Student: The target is a dinitrogenase iron-molybdenum cofactor biosynthesis domain-containing protein from Desulfurobacteriaceae: MRIAVPVNEDNGLDSTICEHFGHAPYFAIIDVEGESINLSIFPNPAVEHAAGQIPRMLAEKGVNMIIASRMGEKAKLFFKQFGIEAVTGASGTLKDIISRITA

The starting design is an 81-residue minibinder: SIKDVQERVGKEVQKEMGVKIVGVIHISGNRKASKLYYIVAYITPEGEVIEVRVKRSFSLEEHDKRLREELRKALEAFKNQ

This is the structural model for those sequences.
């Protein structure tokens, strides 16, 4: 299972969730396979904030789920159209997110 | 592989030190520490996350040795909390 999280920094587990996924400077990719988790962080390649650009980019990376703070209804529909589940209301750090996933 | 070593060492050291580990996080990214260190974290059943930084080496055997040393230190510190 591959999860994307918009983050403000490339600081591993201490990276904080970015409130606006479309403006996030980085995305974290969390791959979960049993007890094994792979965390990688990359700069957001989207230079423009065109609708659908980020959902398409994440879909091309094989993302199944995005965990975000806030998200507009149009963005949720774009993610759904690309087969990406959008989970909203998240806050804190990547450590907090991963702890909830593994609990 | 590096990931295989990290998973195996976690299982072996948890038995040695009596600290349960239920997950392993293999961490990569563009930050400066990733150029000099392998970064891995181990998860306890209570959700505690124990991060270990291991200086990069040229062999899996040396990585195994360095990781055991660092993980033992980290788990000892965790047990003394």
């Amino acid at each position: 299972m591959r999860i994307a999280v918009p983050v403000n920094e490339d600081n591993g587990l201490d990276s904080t969730i970015c409130e606006h996924f479309g403006h996030a400077p980085y995305f974290a990719i969390i791959d979960v396979e049993g007890e094994s988790i792979n965390l990688s962080i990359f700069p957001n390649p989207a230079v423009e904030h065109a609708a659908g650009q980020i959902p398409r980019m994440l879909a091309e990376k094989g993302v199944n789920m995005i965990i975000a703070s806030r998200m507009g209804e149009k963005a949720k529909l774009f993610f759904k159209q690309f087969g990406i589940e959008a989970v909203t209301g998240a806050s804190g750090t990547l450590k907090d997110i991963i702890s909830r996933i593994t609990a | 592989s590096i990931k295989d070593v990290q998973e195996r060492v976690g299982k072996e050291v948890q038995k040695e030190m009596g600290v349960k580990i239920v997950g392993v996080i293999h961490i990569s990214g563009n930050r400066k520490a990733s150029k000099l260190y392998y970064i891995v974290a181990y998860i306890t059943p209570e959700g505690e996350v124990i991060e270990v930084r291991v200086k990069r080496s040229f062999s899996l055997e040396e990585h195994d040795k360095r990781l055991r040393e660092e993980l033992r230190k980290a788990l000892e510190a965790f047990k003394n909390q």

Where do they meet?

Tutor: Binder residues 24 to 28 form a strand that pairs, through backbone hydrogen bonds, with the target's E35, I37, L39 and I41. Binder I25 and I27 rest against the target's L13 and neighboring hydrophobic residues. The following binder loop meets target D10 and N11, and the binder's first helix reaches target S36 and N38. All structures and binding changes here are computed predictions, not experimental observations.

Student: The first trial is E46D/V49F. Binder E46 has no steady target contact, while V49 leans on K95 in a target helix. What happens?

Tutor: The pair is predicted to improve binding and becomes the reference, the design that further mutations build on and are compared with. D46 still makes no steady contact, but F49 reaches target L13, K95, I98 and S99. The larger ring probably covers more nonpolar surface, although this trial cannot separate the mutations.

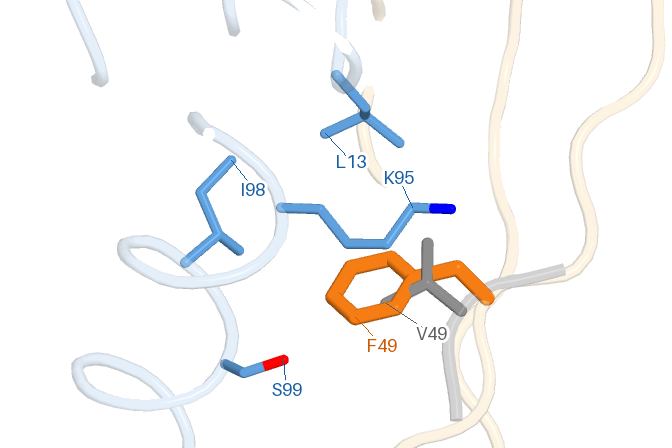
V49F beside target L13, K95, I98 and S99, with the old side chain gray, the new one orange and target residues blue. Dashes in these pictures mark polar contacts in a single prediction; the text counts only contacts that most of the models share.

Student: What about S34F, in the binder's second helix, where serine has no lasting contact with the target?

Tutor: It is a poorer predicted binder. The ring only grazes target D10, so it may be adding hydrophobic bulk with nowhere to bury it.

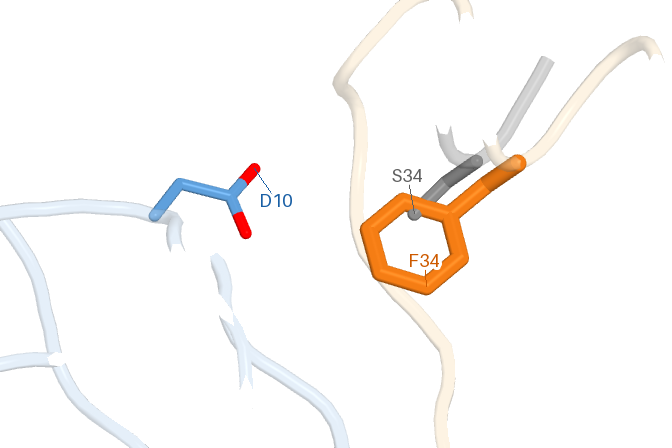
S34F with target D10.

Student: Binder S28 pairs with target L39 and I41 and makes a further hydrogen bond to the L39 backbone. How does S28T fare?

Tutor: Predicted binding is essentially unchanged, so serine stays. Threonine makes the same bonds, as might be expected when the hydroxyl is retained.

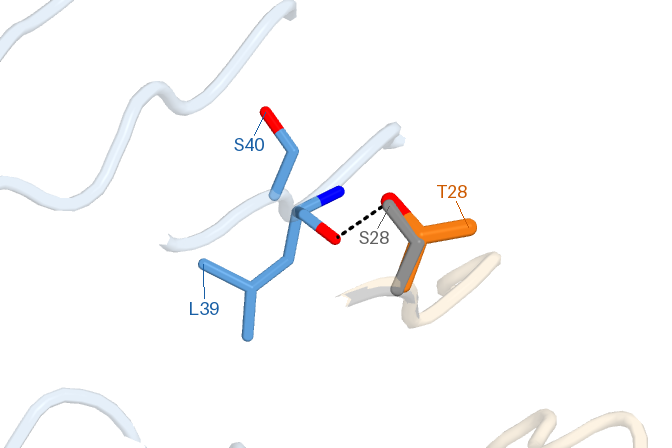
S28T with target L39 and S40.

Student: And N30K, where the binder's loop hydrogen-bonds through its backbone to target D10?

Tutor: This is predicted to leave binding about the same, and the reference stands. The bond persists, presumably because it does not need a particular side chain.

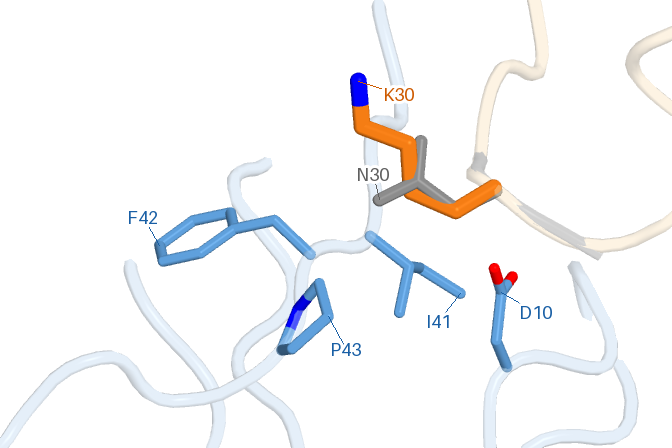
N30K with target D10, I41, F42 and P43.

Student: Next is G23E, in the binder's pairing strand. The glycine just brushes target E35.

Tutor: That is predicted to destabilize the complex greatly. Glutamate presses against target E35 and T102 and hydrogen-bonds to the S36 backbone, while binder I25 loses contact with target L13. Crowding a tight spot, with one acid beside another, may shift the strand.

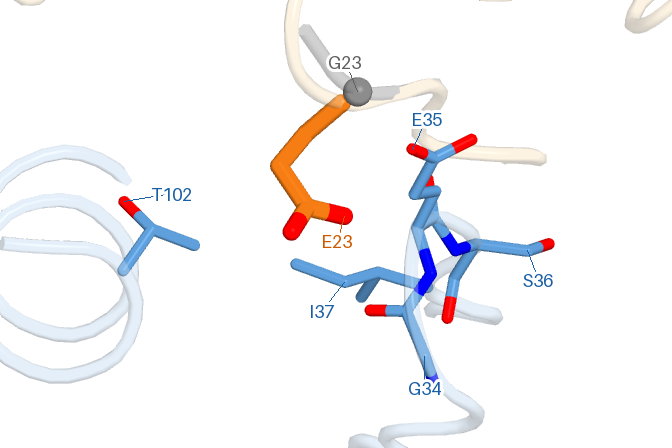
G23E with target E35, S36 and T102.

Student: In V24A/N30E, binder V24 pairs with target E35 and I37 and rests on S36, while N30 has its backbone bond to target D10. What follows?

Tutor: Together they are predicted to impair binding. The backbone bonds survive and E30 reaches target P43, but A24 no longer covers target S36. Lost packing, alanine's weaker preference for strands or an acid near D10 could each contribute.

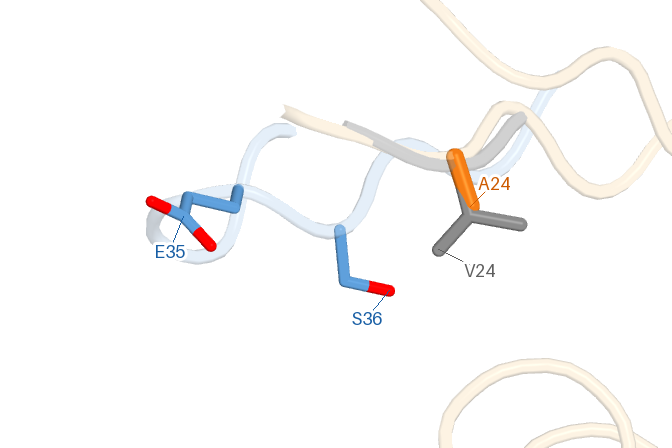
V24A with target E35 and S36.

Student: What does E51R do? This glutamate, in the binder's third strand, lightly touches target L13.

Tutor: It gives a poorer predicted binder. Arginine lies against L13 and forms a salt bridge with target D14, but also approaches target K95. Repulsion between the positive charges may outweigh the gains.

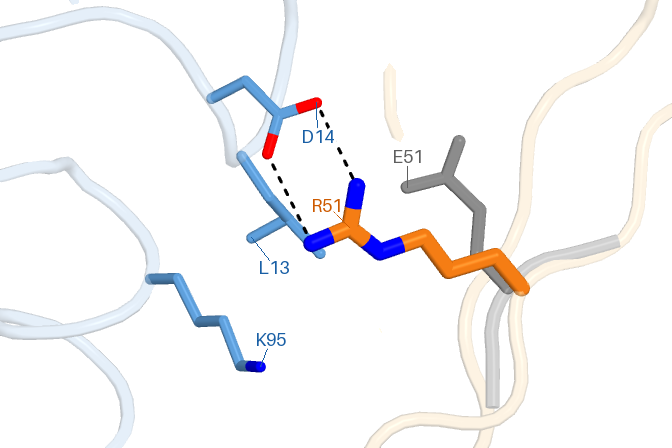
E51R with target L13, D14 and K95.

Student: Binder R31 lies against target D10 and N11, bonding to D10 through its backbone and also to N11. What about R31S?

Tutor: It is predicted to stabilize the complex and is carried forward. Serine keeps the D10 contacts and gives up N11. Lost contacts do not explain a gain, though a shorter, less flexible side chain may suit this loop.

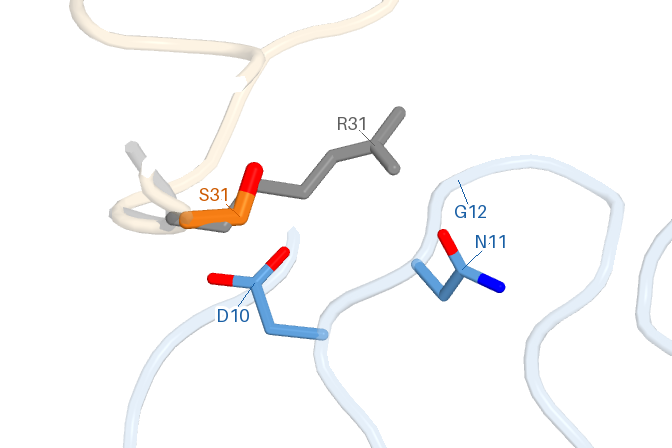
R31S with target D10, N11 and G12.

Student: Then comes K3S/V22Y. K3, in the binder's first helix, touches and hydrogen-bonds to target N38, and V22 skims target E35.

Tutor: This is a much poorer predicted binder. S3 scarcely reaches N38, although binder H26 now rests against it, and Y22 only grazes target E35 and T102. The lost hydrogen bond or the tyrosine's bulk could be responsible.

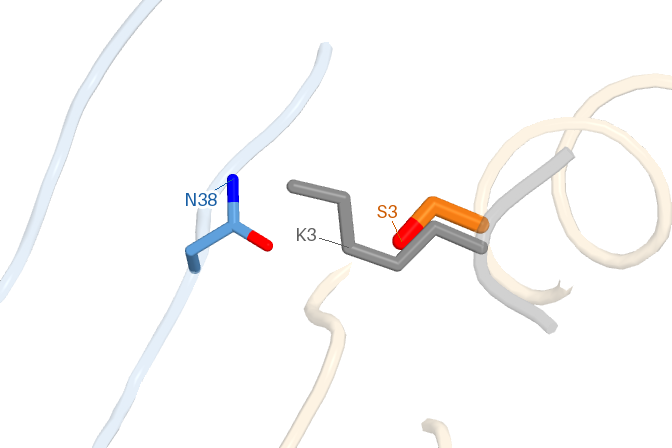
K3S with target N38.

Student: And V22N/S28L, changing that same lightly touching valine and the binder serine paired with target L39 and I41?

Tutor: The combination is predicted to impair binding. N22 remains marginal, while L28 keeps the pairing and adds contact with target S40. The contacts offer no clear cause, though asparagine generally suits strands less well than valine.

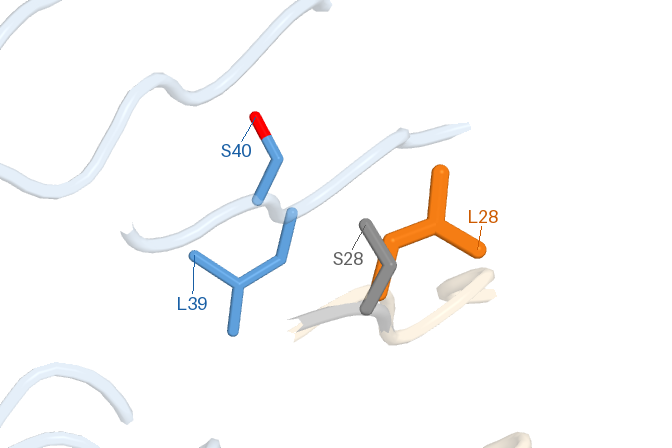
S28L with target L39 and S40.

Student: How about N30H/F49A? Binder N30 bonds to target D10, and F49 covers target L13, K95, I98 and S99.

Tutor: These are predicted to destabilize the complex severely. H30 keeps the D10 bond, adds one to the target's I41 backbone and meets F42 and P43, but A49 retains only K95. Binder E51 also nears the like-charged target D14, and binder K3 loses its packing against target N38. Removing the ring is the likeliest cause, though it is not isolated here.

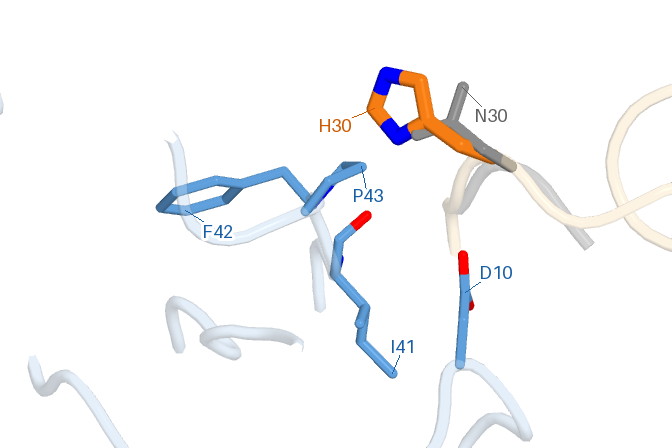
N30H with target D10, I41, F42 and P43.

Student: V24M/I27Q changes the pairing strand, where binder V24 rests on target S36, and I27 on target L13 and L39. What is the result?

Tutor: It is a far poorer predicted binder. M24 keeps its backbone bonds but leaves S36, Q27 loses L13, and binder K3 lets go of target N38. A polar amide probably fits badly between leucines, and both mutations remove β-branched residues that favor strands.

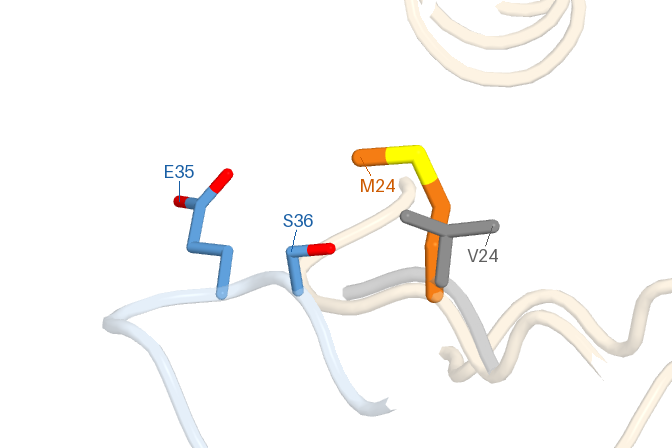
V24M with target E35 and S36.

Student: Binder H26 pairs with target I37 and L39 and hydrogen-bonds to S36. What happens with H26F?

Tutor: The swap is predicted to impair binding. Pairing persists, but phenylalanine's ring cannot make the bond to S36, which probably matters. Packing also lapses between binder K3 and target N38, and between binder I25 and target I98.

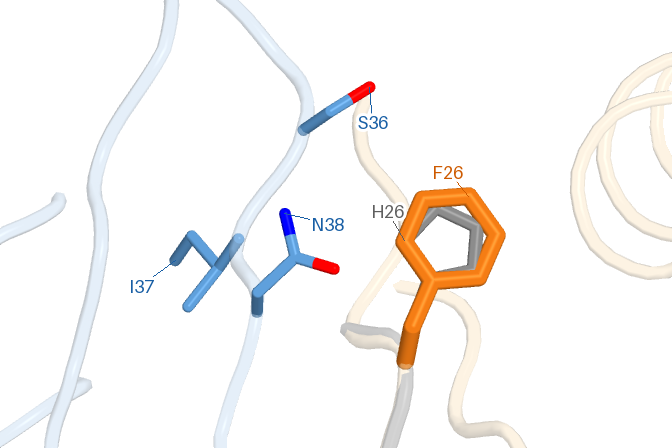
H26F with target S36, I37 and N38.

Student: What about S31N, given that binder S31 touches target D10 and bonds to it through the backbone?

Tutor: It is predicted to improve binding and becomes the reference. Asparagine keeps those contacts and adds hydrogen bonds to D10's side chain and backbone, while binder N30 gains one to the target's I41 backbone. The short amide seems well placed to secure the loop.

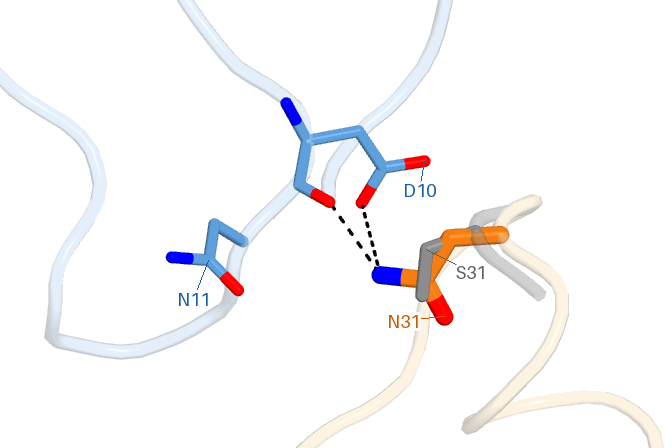
S31N with target D10 and N11.

Student: H26F/F49V changes both the histidine bonded to target S36 and the ring spanning target L13, K95, I98 and S99. How does it compare?

Tutor: It is predicted to impair binding sharply. F26 touches target N38 but lacks the S36 bond, and V49 reaches only K95. The drop exceeds that of H26F alone on the earlier reference, suggesting that shrinking residue 49 adds its own cost.

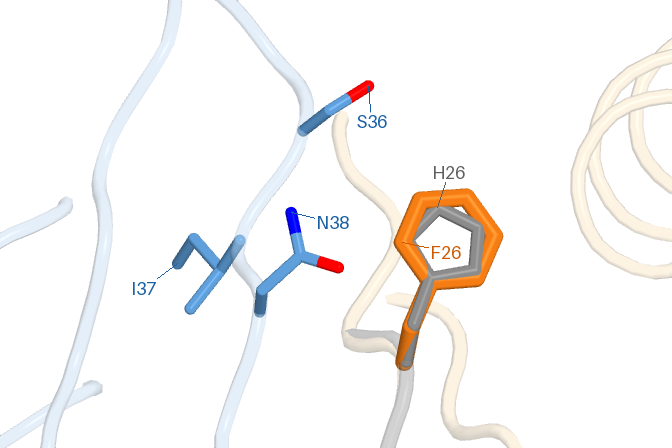
H26F with target S36, I37 and N38.

Student: And G29Y/F49S? Binder G29, in the loop, brushes target D10 and I41, and F49 sits on that same patch around L13.

Tutor: This is a much poorer predicted binder. No reliable bound arrangement emerges, so new contacts cannot be described. Tyrosine may crowd the loop, and serine may leave the patch uncovered.

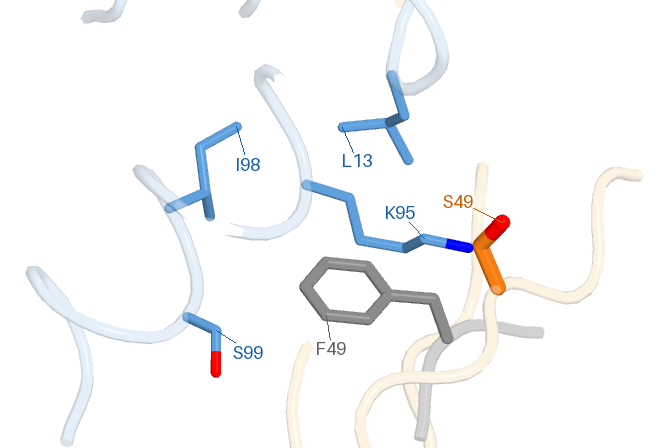
F49S with target L13, K95, I98 and S99.

Student: What does F49T do alone, replacing the ring that lies across target L13, K95, I98 and S99?

Tutor: It is predicted to destabilize the complex. Threonine touches only L13 and loses the target helix. With nothing else mutated, this supports the inference that position 49 needs a large hydrophobic side chain.

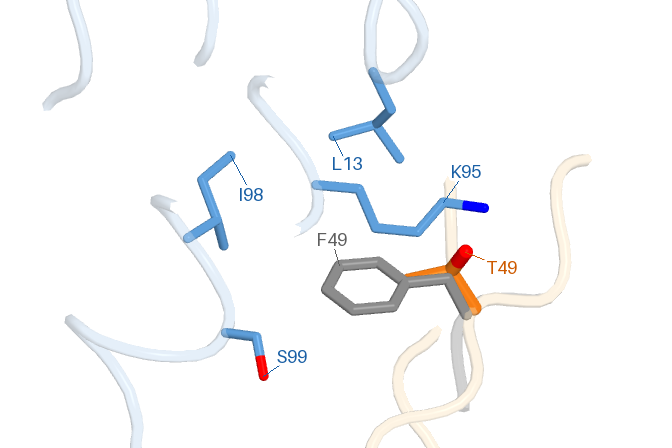
F49T with target L13, K95, I98 and S99.

Student: Which design comes out best overall?

Tutor: The one carrying R31N/E46D/V49F, with position 31 changed by way of serine. It is a far better predicted binder than the start, and its interface is modelled with confidence: SIKDVQERVGKEVQKEMGVKIVGVIHISGNNKASKLYYIVAYITPDGEFIEVRVKRSFSLEEHDKRLREELRKALEAFKNQ

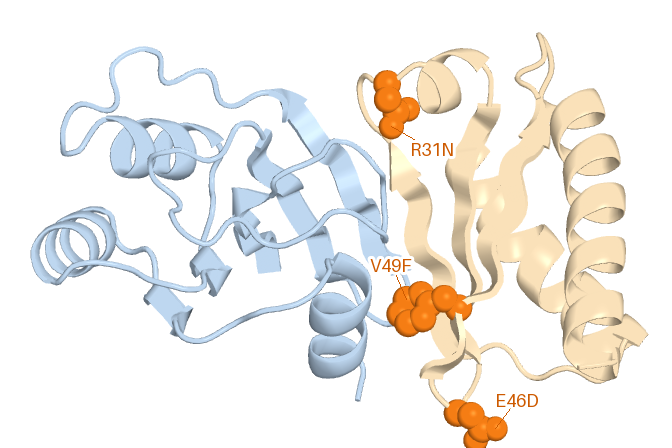
The final complex, with the target pale blue, the binder pale orange and side chains that differ from the start as orange spheres.

Student: So what does this target want from a binder?

Tutor: The predictions favor a strand paired along target residues 35 to 41, with hydrophobic I25 and I27 facing the target's L13 region and H26 hydrogen-bonding to target S36. They favor a large hydrophobic side chain at binder 49, where phenylalanine bridges target L13 and the helix around I98, and a short polar one at binder 31, with asparagine best of those tried against target D10. Binder 28 tolerates threonine and 30 tolerates lysine. Keeping binder K3 and V24 looks prudent, though they change only in paired mutations.

The predictions disfavor glutamate in place of binder G23, phenylalanine at 26 or 34, arginine at 51 near target K95, and small residues at 49. Added contacts alone are no guarantee, since several poorer predicted binders gain some.